The target is the plasmid maintenance system killer protein.

Target sequence: MIRSFAEPETEHVWRGERSRKLPGDIQSTARRKLRQLNRTTKLQDLRVPAGNRLEQLKGFTPLRYSLRINDQWRITFHWSNGGADDVRIEDYHRG

Starting nanobody sequence: QVQLVESGGGVVQPGRSLRLSCAASGFTGYVIEMGWYRQAPGKQRELVASIDVIDGDTNYADSVKGRFTISRDNSKNTMYLQMNSLKPEDTAVYYCATQEWKGYRATLYWGQGTQVTVSS

In silico complex, binder last:
């Protein structure tokens, strides 16, 4: 279950509002994955479908995870006690 | 204050139907999803069905797909769960729940629960 968003644009997509700062072509997919995240109580359930590519991000306390939207965009969130905090849609880079 | 009031529980025979209602009031923030959860004795609370109050999208637990239908009356801020073809395994306390959003943070609210018992 989602407890908080990290910034306004992610919350706008969650609400069903169009974000002018995020690509228009990812917002429907991002919203669907946010809904999946909100109804999730066991983190392991996010491994399905495989396209989610659930990954743990290094160096975070509480632990932070990533769900793939596409090759360029992802949803990141802290996970603890069956819920998600500081949920963010972000552009992801490969170093 | 947010209040969620469930009704419609009862004792029924297998194969029969019940309709649960959840009247919601007192929001000062916004709501995106509402849901029905259930808890059988000795088990953890589980999601049964949810509905998006903006676009009407629904989600169901696999164990109830094709038998249960969630719906919402926007004009009355009331959520329903139509439960058809009830089985003894559906015996539980049923709760409605929602999150109220204020800014970027949510508060979770639960109703008191309504008992559903399916037995012959």
């Amino acid at each position: 279950m989602i407890r908080s968003f990290a910034e306004p644009e992610t919350e706008h997509v969650w609400r069903g509002e169009r974000s002018r700062k995020l690509p228009g072509d990812i917002q429907s997919t991002a919203r669907r994955k946010l809904r999946q995240l909100n109804r999730t109580t066991k983190l392991q359930d996010l491994r399905v479908p495989a396209g989610n590519r659930l990954e743990q991000l290094k160096g975070f306390t509480p632990l932070r995870y990533s769900l793939r939207i596409n090759d360029q965009w992802r949803i990141t969130f802290h996970w603890s006690n069956g819920g998600a905090d500081d949920v963010r849609i972000e552009d992801y880079h490969r170093g | 204050q947010v209040q969620l009031v469930e009704s419609g529980g009862g004792v029924v025979q297998p194969g029969r139907s019940l309709r649960l209602s959840c009247a919601a009031s007192g929001f000062t923030g916004y709501v995106i999803e509402m849901g029905w959860y259930r808890q059988a004795p000795g088990k953890q609370r589980e999601l049964v069905a949810s509905i998006d109050v903006i676009d009407g999208d629904t989600n169901y637990a696999d164990s109830v797909k094709g038998r249960f239908t969630i719906s919402r009356d926007n004009s009355k801020n009331t959520m329903y769960l139509q439960m058809n073809s009830l089985k003894p395994e559906d015996t539980a306390v049923y709760y409605c729940a929602t999150q109220e959003w204020k800014g970027y943070r949510a508060t979770l609210y639960w109703g008191q629960g309504t008992q559903v018992t399916v037995s012959s």

All structures and binding changes described here are computed predictions, and none has been measured.

The first candidate changes Y to R at position 104, in the binder's CDR3 loop. After this mutation, the binder is predicted to bind tighter. Y104 makes a backbone-to-backbone hydrogen bond with the target's F5 and rests against its F5, P8 and E11. R104 keeps all of that and also reaches the target's E7. With E7 and E11 close by, a long, positively charged side chain probably suits this acidic patch better than an aromatic ring, although no salt bridge appears. This candidate becomes the working design.

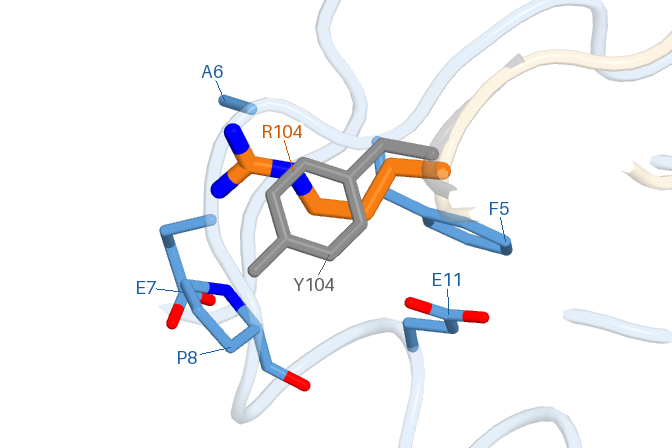
Y to R at position 104, with the old side chain in gray, the new one in orange and the target's F5, A6, E7, P8 and E11 in blue. Each close-up shows one of several predicted models, with close polar atoms joined by dashes; a bond that most other predictions lack is treated as absent in the text.

Next comes D to N at position 52, in CDR2, and the predicted outcome is a gain of affinity. D52 forms a salt bridge with the target's R35, whereas the neutral N52 simply lies against it. The binder's E33 loses touch with R35, but its D55 and D57 both gain salt bridges to that arginine. A reasonable reading is that asparagine still supports R35 while freeing it to pair with the other acids on the loop. N52 joins R104 in the working design.

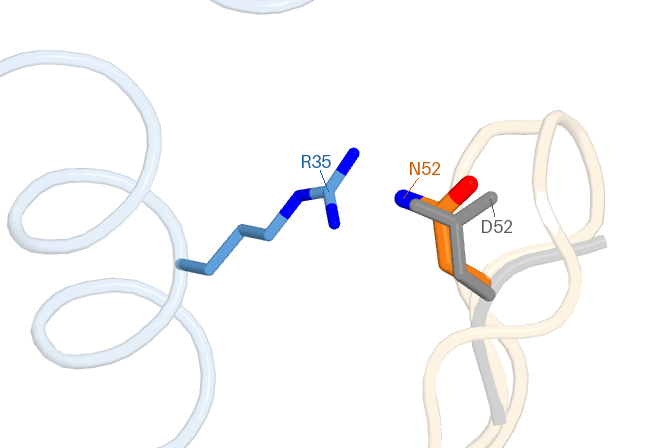
D to N at position 52, beside the target's R35.

With I to E at position 32 in place, the modelled binder engages the target less well than the working design does. I32, in CDR1, sits against the target's W14 and R15. E32 still touches W14 and adds a salt bridge to R15, while farther off the binder's Y37 shifts from the target's M1 to its T41. The new charge pair looks attractive, but it probably cannot repay the cost of putting an acid where a hydrophobic side chain covered the tryptophan. I32 stays.

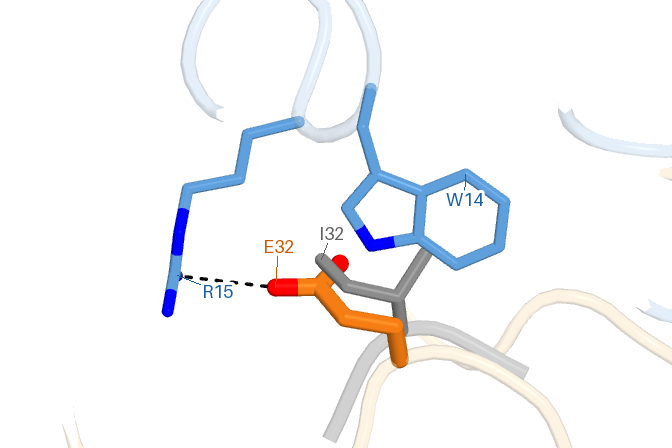
I to E at position 32, with the target's W14 and R15.

Changing L to V at position 108, in CDR3, leaves the binder no more or less sticky toward the target in the prediction. Both side chains touch the target's M1, so the smaller hydrophobic residue seems sufficient for this contact. With nothing gained, the working design keeps L108.

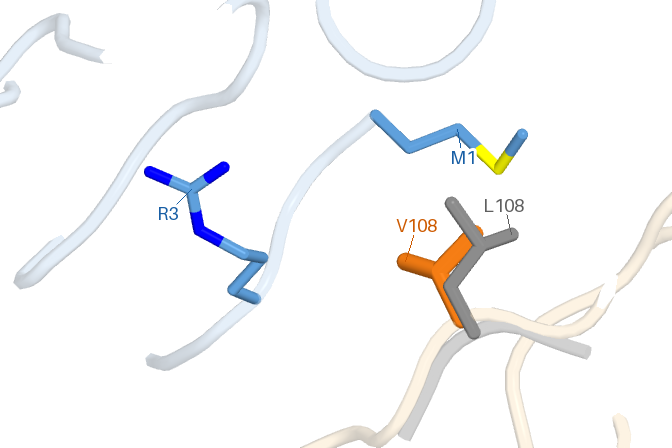
L to V at position 108, near the target's M1 and R3.

With D to I at position 57, in CDR2, the binder is expected to bind the target worse. In the working design, D57 forms salt bridges with the target's R35 and R39. Isoleucine has no charge to offer either arginine and finds no lasting contact of its own. The lost electrostatic attraction is the likely cause, and D57 is retained.

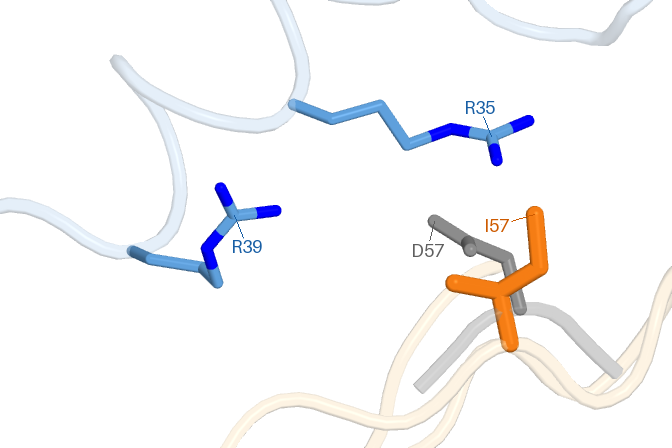
D to I at position 57, with the target's R35 and R39.

After A to E at position 106, in CDR3, the binder is predicted to bind far more loosely. A106 nestles against the target's R3, and their backbones share a hydrogen bond. The glutamate variant cannot be placed on the target with any confidence, so its contacts are unknown. An acid beside an arginine might sound favorable, but backbone pairing brings the chains close together and may leave little room for a larger, charged group. The mutation is dropped.

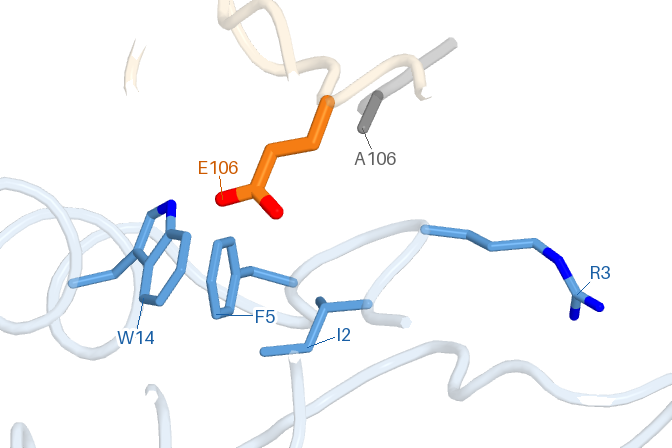
A to E at position 106, laid onto the earlier design's pose beside the target's I2, R3, F5 and W14.

For N to R at position 52, the predicted outcome is a large loss of affinity. Like N52, R52 lies against the target's R35, and it adds a hydrogen bond to the backbone of the target's W14. However, it also brings a positive charge close to the target's R31, and the binder's Y37 loses contact with the target's M1. Repulsion in this arginine-rich region probably outweighs the extra hydrogen bond. The working design keeps N52.

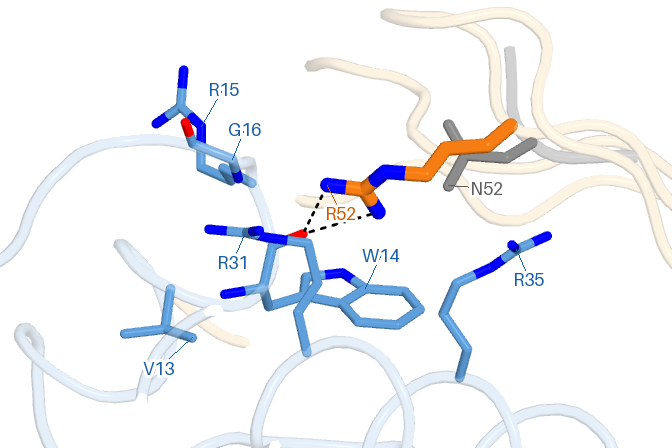
N to R at position 52, with target residues including W14, R15, R31 and R35.

With E to D at position 33 in place, in CDR1, the computed hold on the target is weaker than the working design's. E33 hydrogen bonds to the target's N38 and lies along its R39, forming a salt bridge there. D33 keeps the bond to N38 but loses R39. New hydrogen bonds elsewhere, including one from the binder's N59 to the target's R39, do not appear to compensate. Aspartate has the same charge but is one carbon shorter, which suggests that reach matters here. E33 stays.

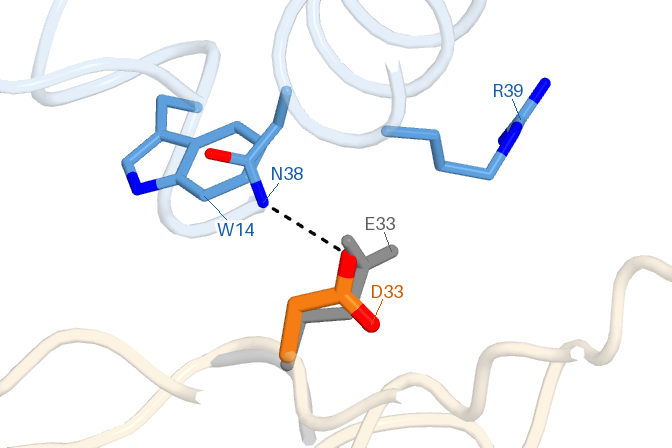
E to D at position 33, with the target's W14, N38 and R39.

Swapping N for S at position 52 makes the modelled binder less sticky toward the target. Where N52 rests against the target's R35, serine only grazes it, and the binder's D55 and D57 both lose their salt bridges to that arginine. Being neutral is therefore not enough at this position. Asparagine may have the size needed to hold R35 where the neighboring acids can reach it, and it remains in the working design.

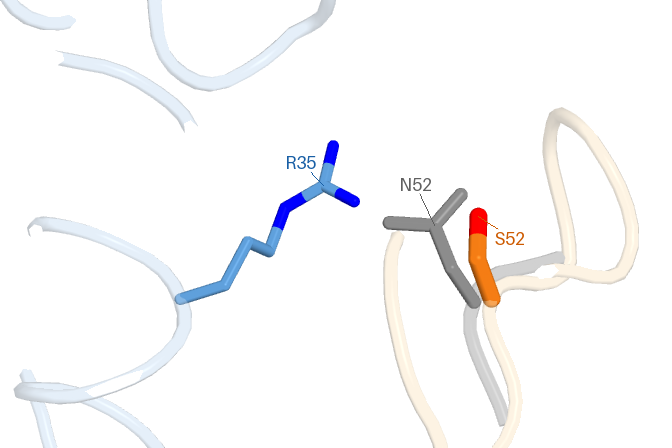
N to S at position 52, beside the target's R35.

With W to L at position 101, in CDR3, the binder is expected to bind much worse. W101 sits against a hydrophobic cluster formed by the target's I2, F5 and W14. Leucine keeps F5 but gives up I2 and W14, touching the target's E11 and R15 instead. The effects spread: the binder's Y30 loses its hydrogen bond to E11, its R104 no longer rests on E11, and its Y37 leaves the target's M1. Leucine is hydrophobic, but it seems too small to span the cluster. W101 is kept.

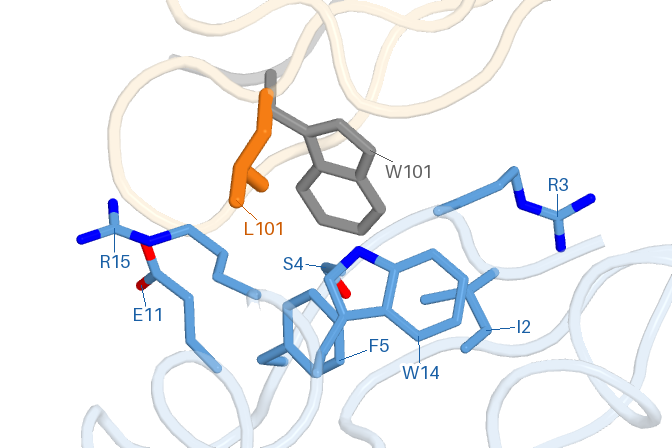
W to L at position 101, with target residues including I2, F5, E11, W14 and R15.

After W to V at position 101, predicted binding is also far looser than in the working design. Valine touches only the target's E11, with nothing left of the contacts to I2, F5 and W14. The binder's Y30, Y37 and R104 suffer the same losses as with leucine. Together, these candidates suggest that the broad tryptophan ring both fills the site and steadies the interface around it. Valine is not carried forward.

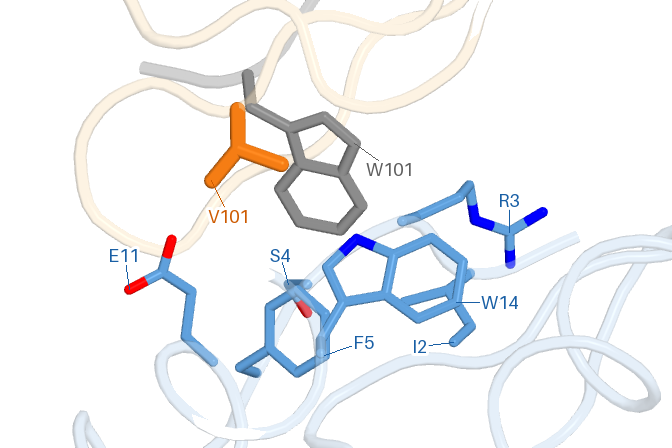
W to V at position 101, with target residues including I2, F5, E11 and W14.

The next candidate changes I to D at position 32, and the prediction is a large drop in affinity. D32 keeps the isoleucine's partners on the target, now with a hydrogen bond to W14 and a salt bridge to R15. Elsewhere, though, the binder loses the hydrogen bond from Y30 to the target's E11, the contact from Y37 to its M1 and the salt bridge from D57 to its R35. As with glutamate, new polar contacts seem a poor trade for hydrophobic cover. I32 stays.

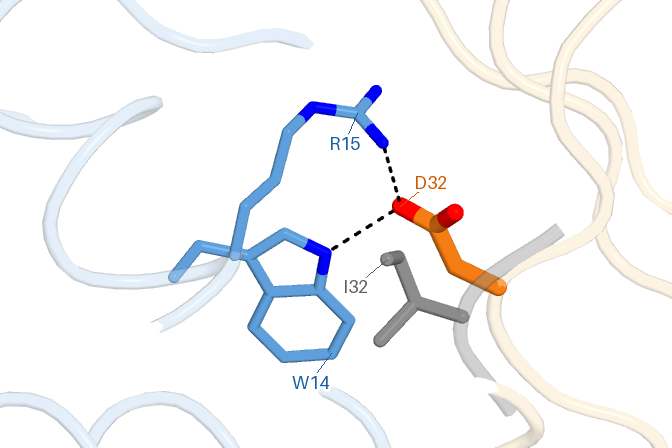
I to D at position 32, with the target's W14 and R15.

With A to D at position 106 in place, the binder is predicted to engage the target far less well than the working design. Alanine pairs its backbone with that of the target's R3, but the aspartate variant yields no reliable bound arrangement to compare. The shorter acid fares as glutamate does, and whether charge or bulk is responsible remains open. The working design keeps A106.

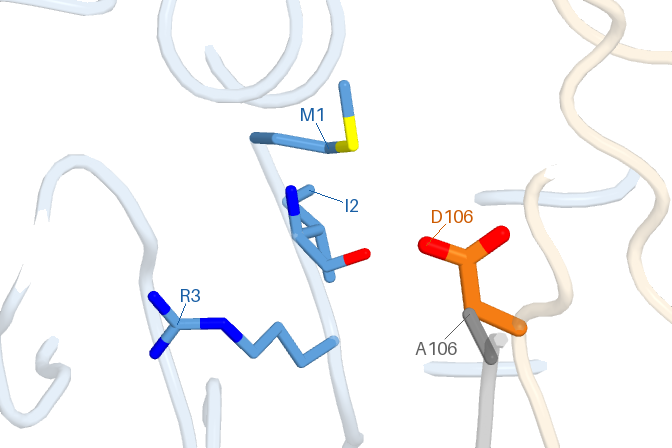
A to D at position 106, near the target's M1, I2 and R3.

Changing G to L at position 103, in CDR3, makes the binder stickier toward the target in the prediction. G103 only brushes the target's E11, and L103 has no consistent contact with the target at all. Next door, the binder's R104 gains a backbone hydrogen bond to E11, while its W110 loses contact with the target's M1. Leucine's own contacts do not explain the gain, though replacing a flexible glycine may settle the loop in a useful shape. L103 joins R104 and N52 in the working design.

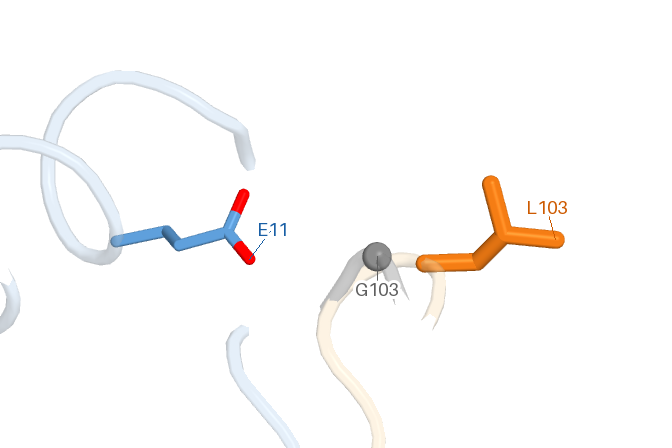
G to L at position 103, near the target's E11.

With N to T at position 59, in CDR2, the binder is expected to bind about as well as the updated working design. N59 leans on the target's R39, and T59 does the same while adding a hydrogen bond to it. The binder's E33 also picks up a contact with the target's W14. These additions bring no clear predicted benefit, so N59 stays.

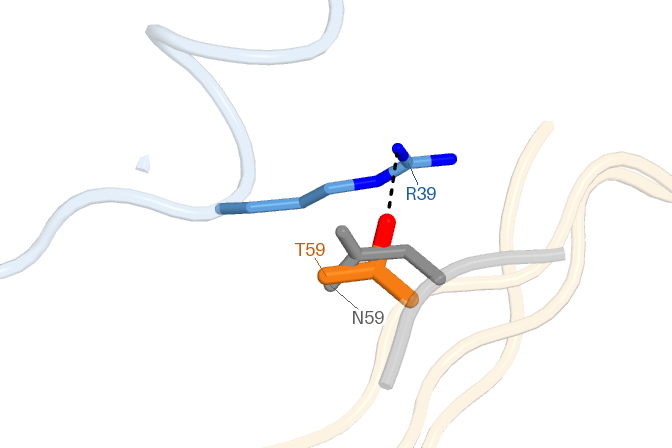
N to T at position 59, beside the target's R39.

After N to Y at position 59, the modelled binder holds on much as before. Tyrosine lies against the target's R39 as asparagine does, and the binder's E33 again gains contact with the target's W14. This position seems to tolerate neutral side chains of quite different sizes. The working design is unchanged.

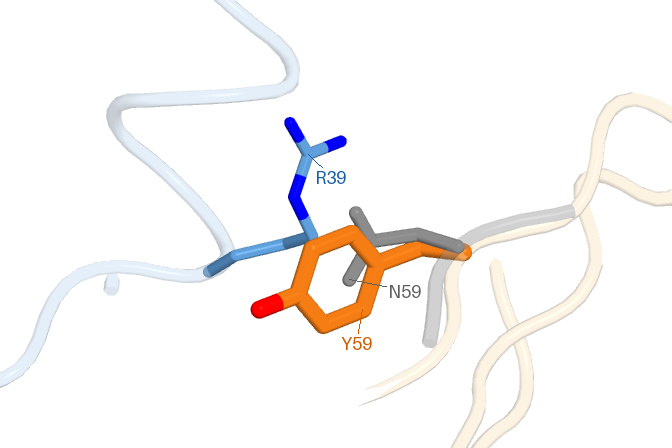
N to Y at position 59, beside the target's R39.

For L to W at position 108, the predicted outcome is a loss of affinity. Tryptophan keeps the leucine's contact with the target's M1, reaches its N38 and hydrogen bonds to the backbone of its I2. Those contacts do not account for the decline. One possibility is that the bulky ring crowds a spot where the binder's Q99 already bonds to I2 and N38. L108 is retained.

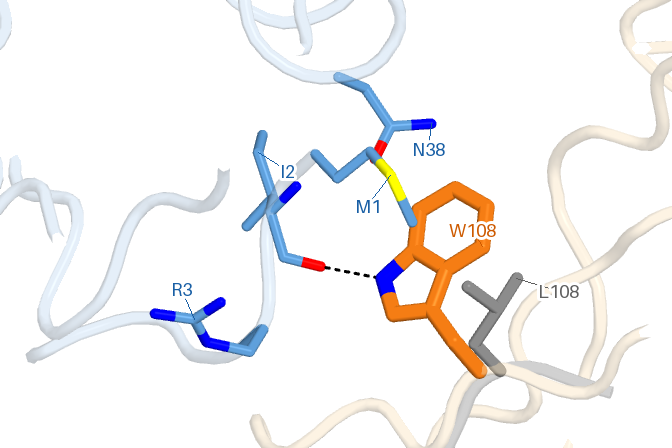
L to W at position 108, with the target's M1, I2, R3 and N38.

The best design overall combines D to N at position 52, G to L at position 103 and Y to R at position 104. It is predicted to bind far better than the starting nanobody, and its interface is modelled with confidence.

Final sequence: QVQLVESGGGVVQPGRSLRLSCAASGFTGYVIEMGWYRQAPGKQRELVASINVIDGDTNYADSVKGRFTISRDNSKNTMYLQMNSLKPEDTAVYYCATQEWKLRRATLYWGQGTQVTVSS

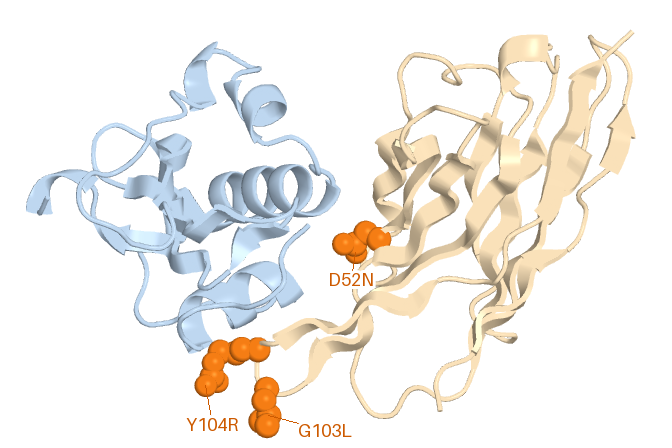
The whole final complex, with the target in pale blue, the binder in pale orange and the side chains that differ from the start as orange spheres.

The predictions favor a binder with a hydrophobic center: a large aromatic W101 against the target's I2, F5 and W14, and a nonpolar I32 against its W14 and R15. Beside that center, CDR3 pairs its backbone with the target's R3 and F5. This loop does best with a small alanine at position 106, an arginine at 104 near the target's E7 and E11, and leucine in place of glycine at 103. A modest hydrophobic residue, L or V, suffices at 108.

Toward the target's R35 and R39, the predictions favor acids that can reach their partners, namely the binder's E33, D55 and D57, together with a neutral asparagine at 52. Position 59 accepts N, T or Y. The binder's Y30 and Q99 supply hydrogen bonds, but no candidate tests alternatives there.

The predictions argue against smaller aliphatic residues at 101, acids at 32 or 106, and arginine at 52 most strongly. They also disfavor serine at 52, a shorter acid at 33, isoleucine at 57 and tryptophan at 108. On this target, an added salt bridge or hydrogen bond is best judged together with the hydrophobic cover and neighboring contacts that it costs.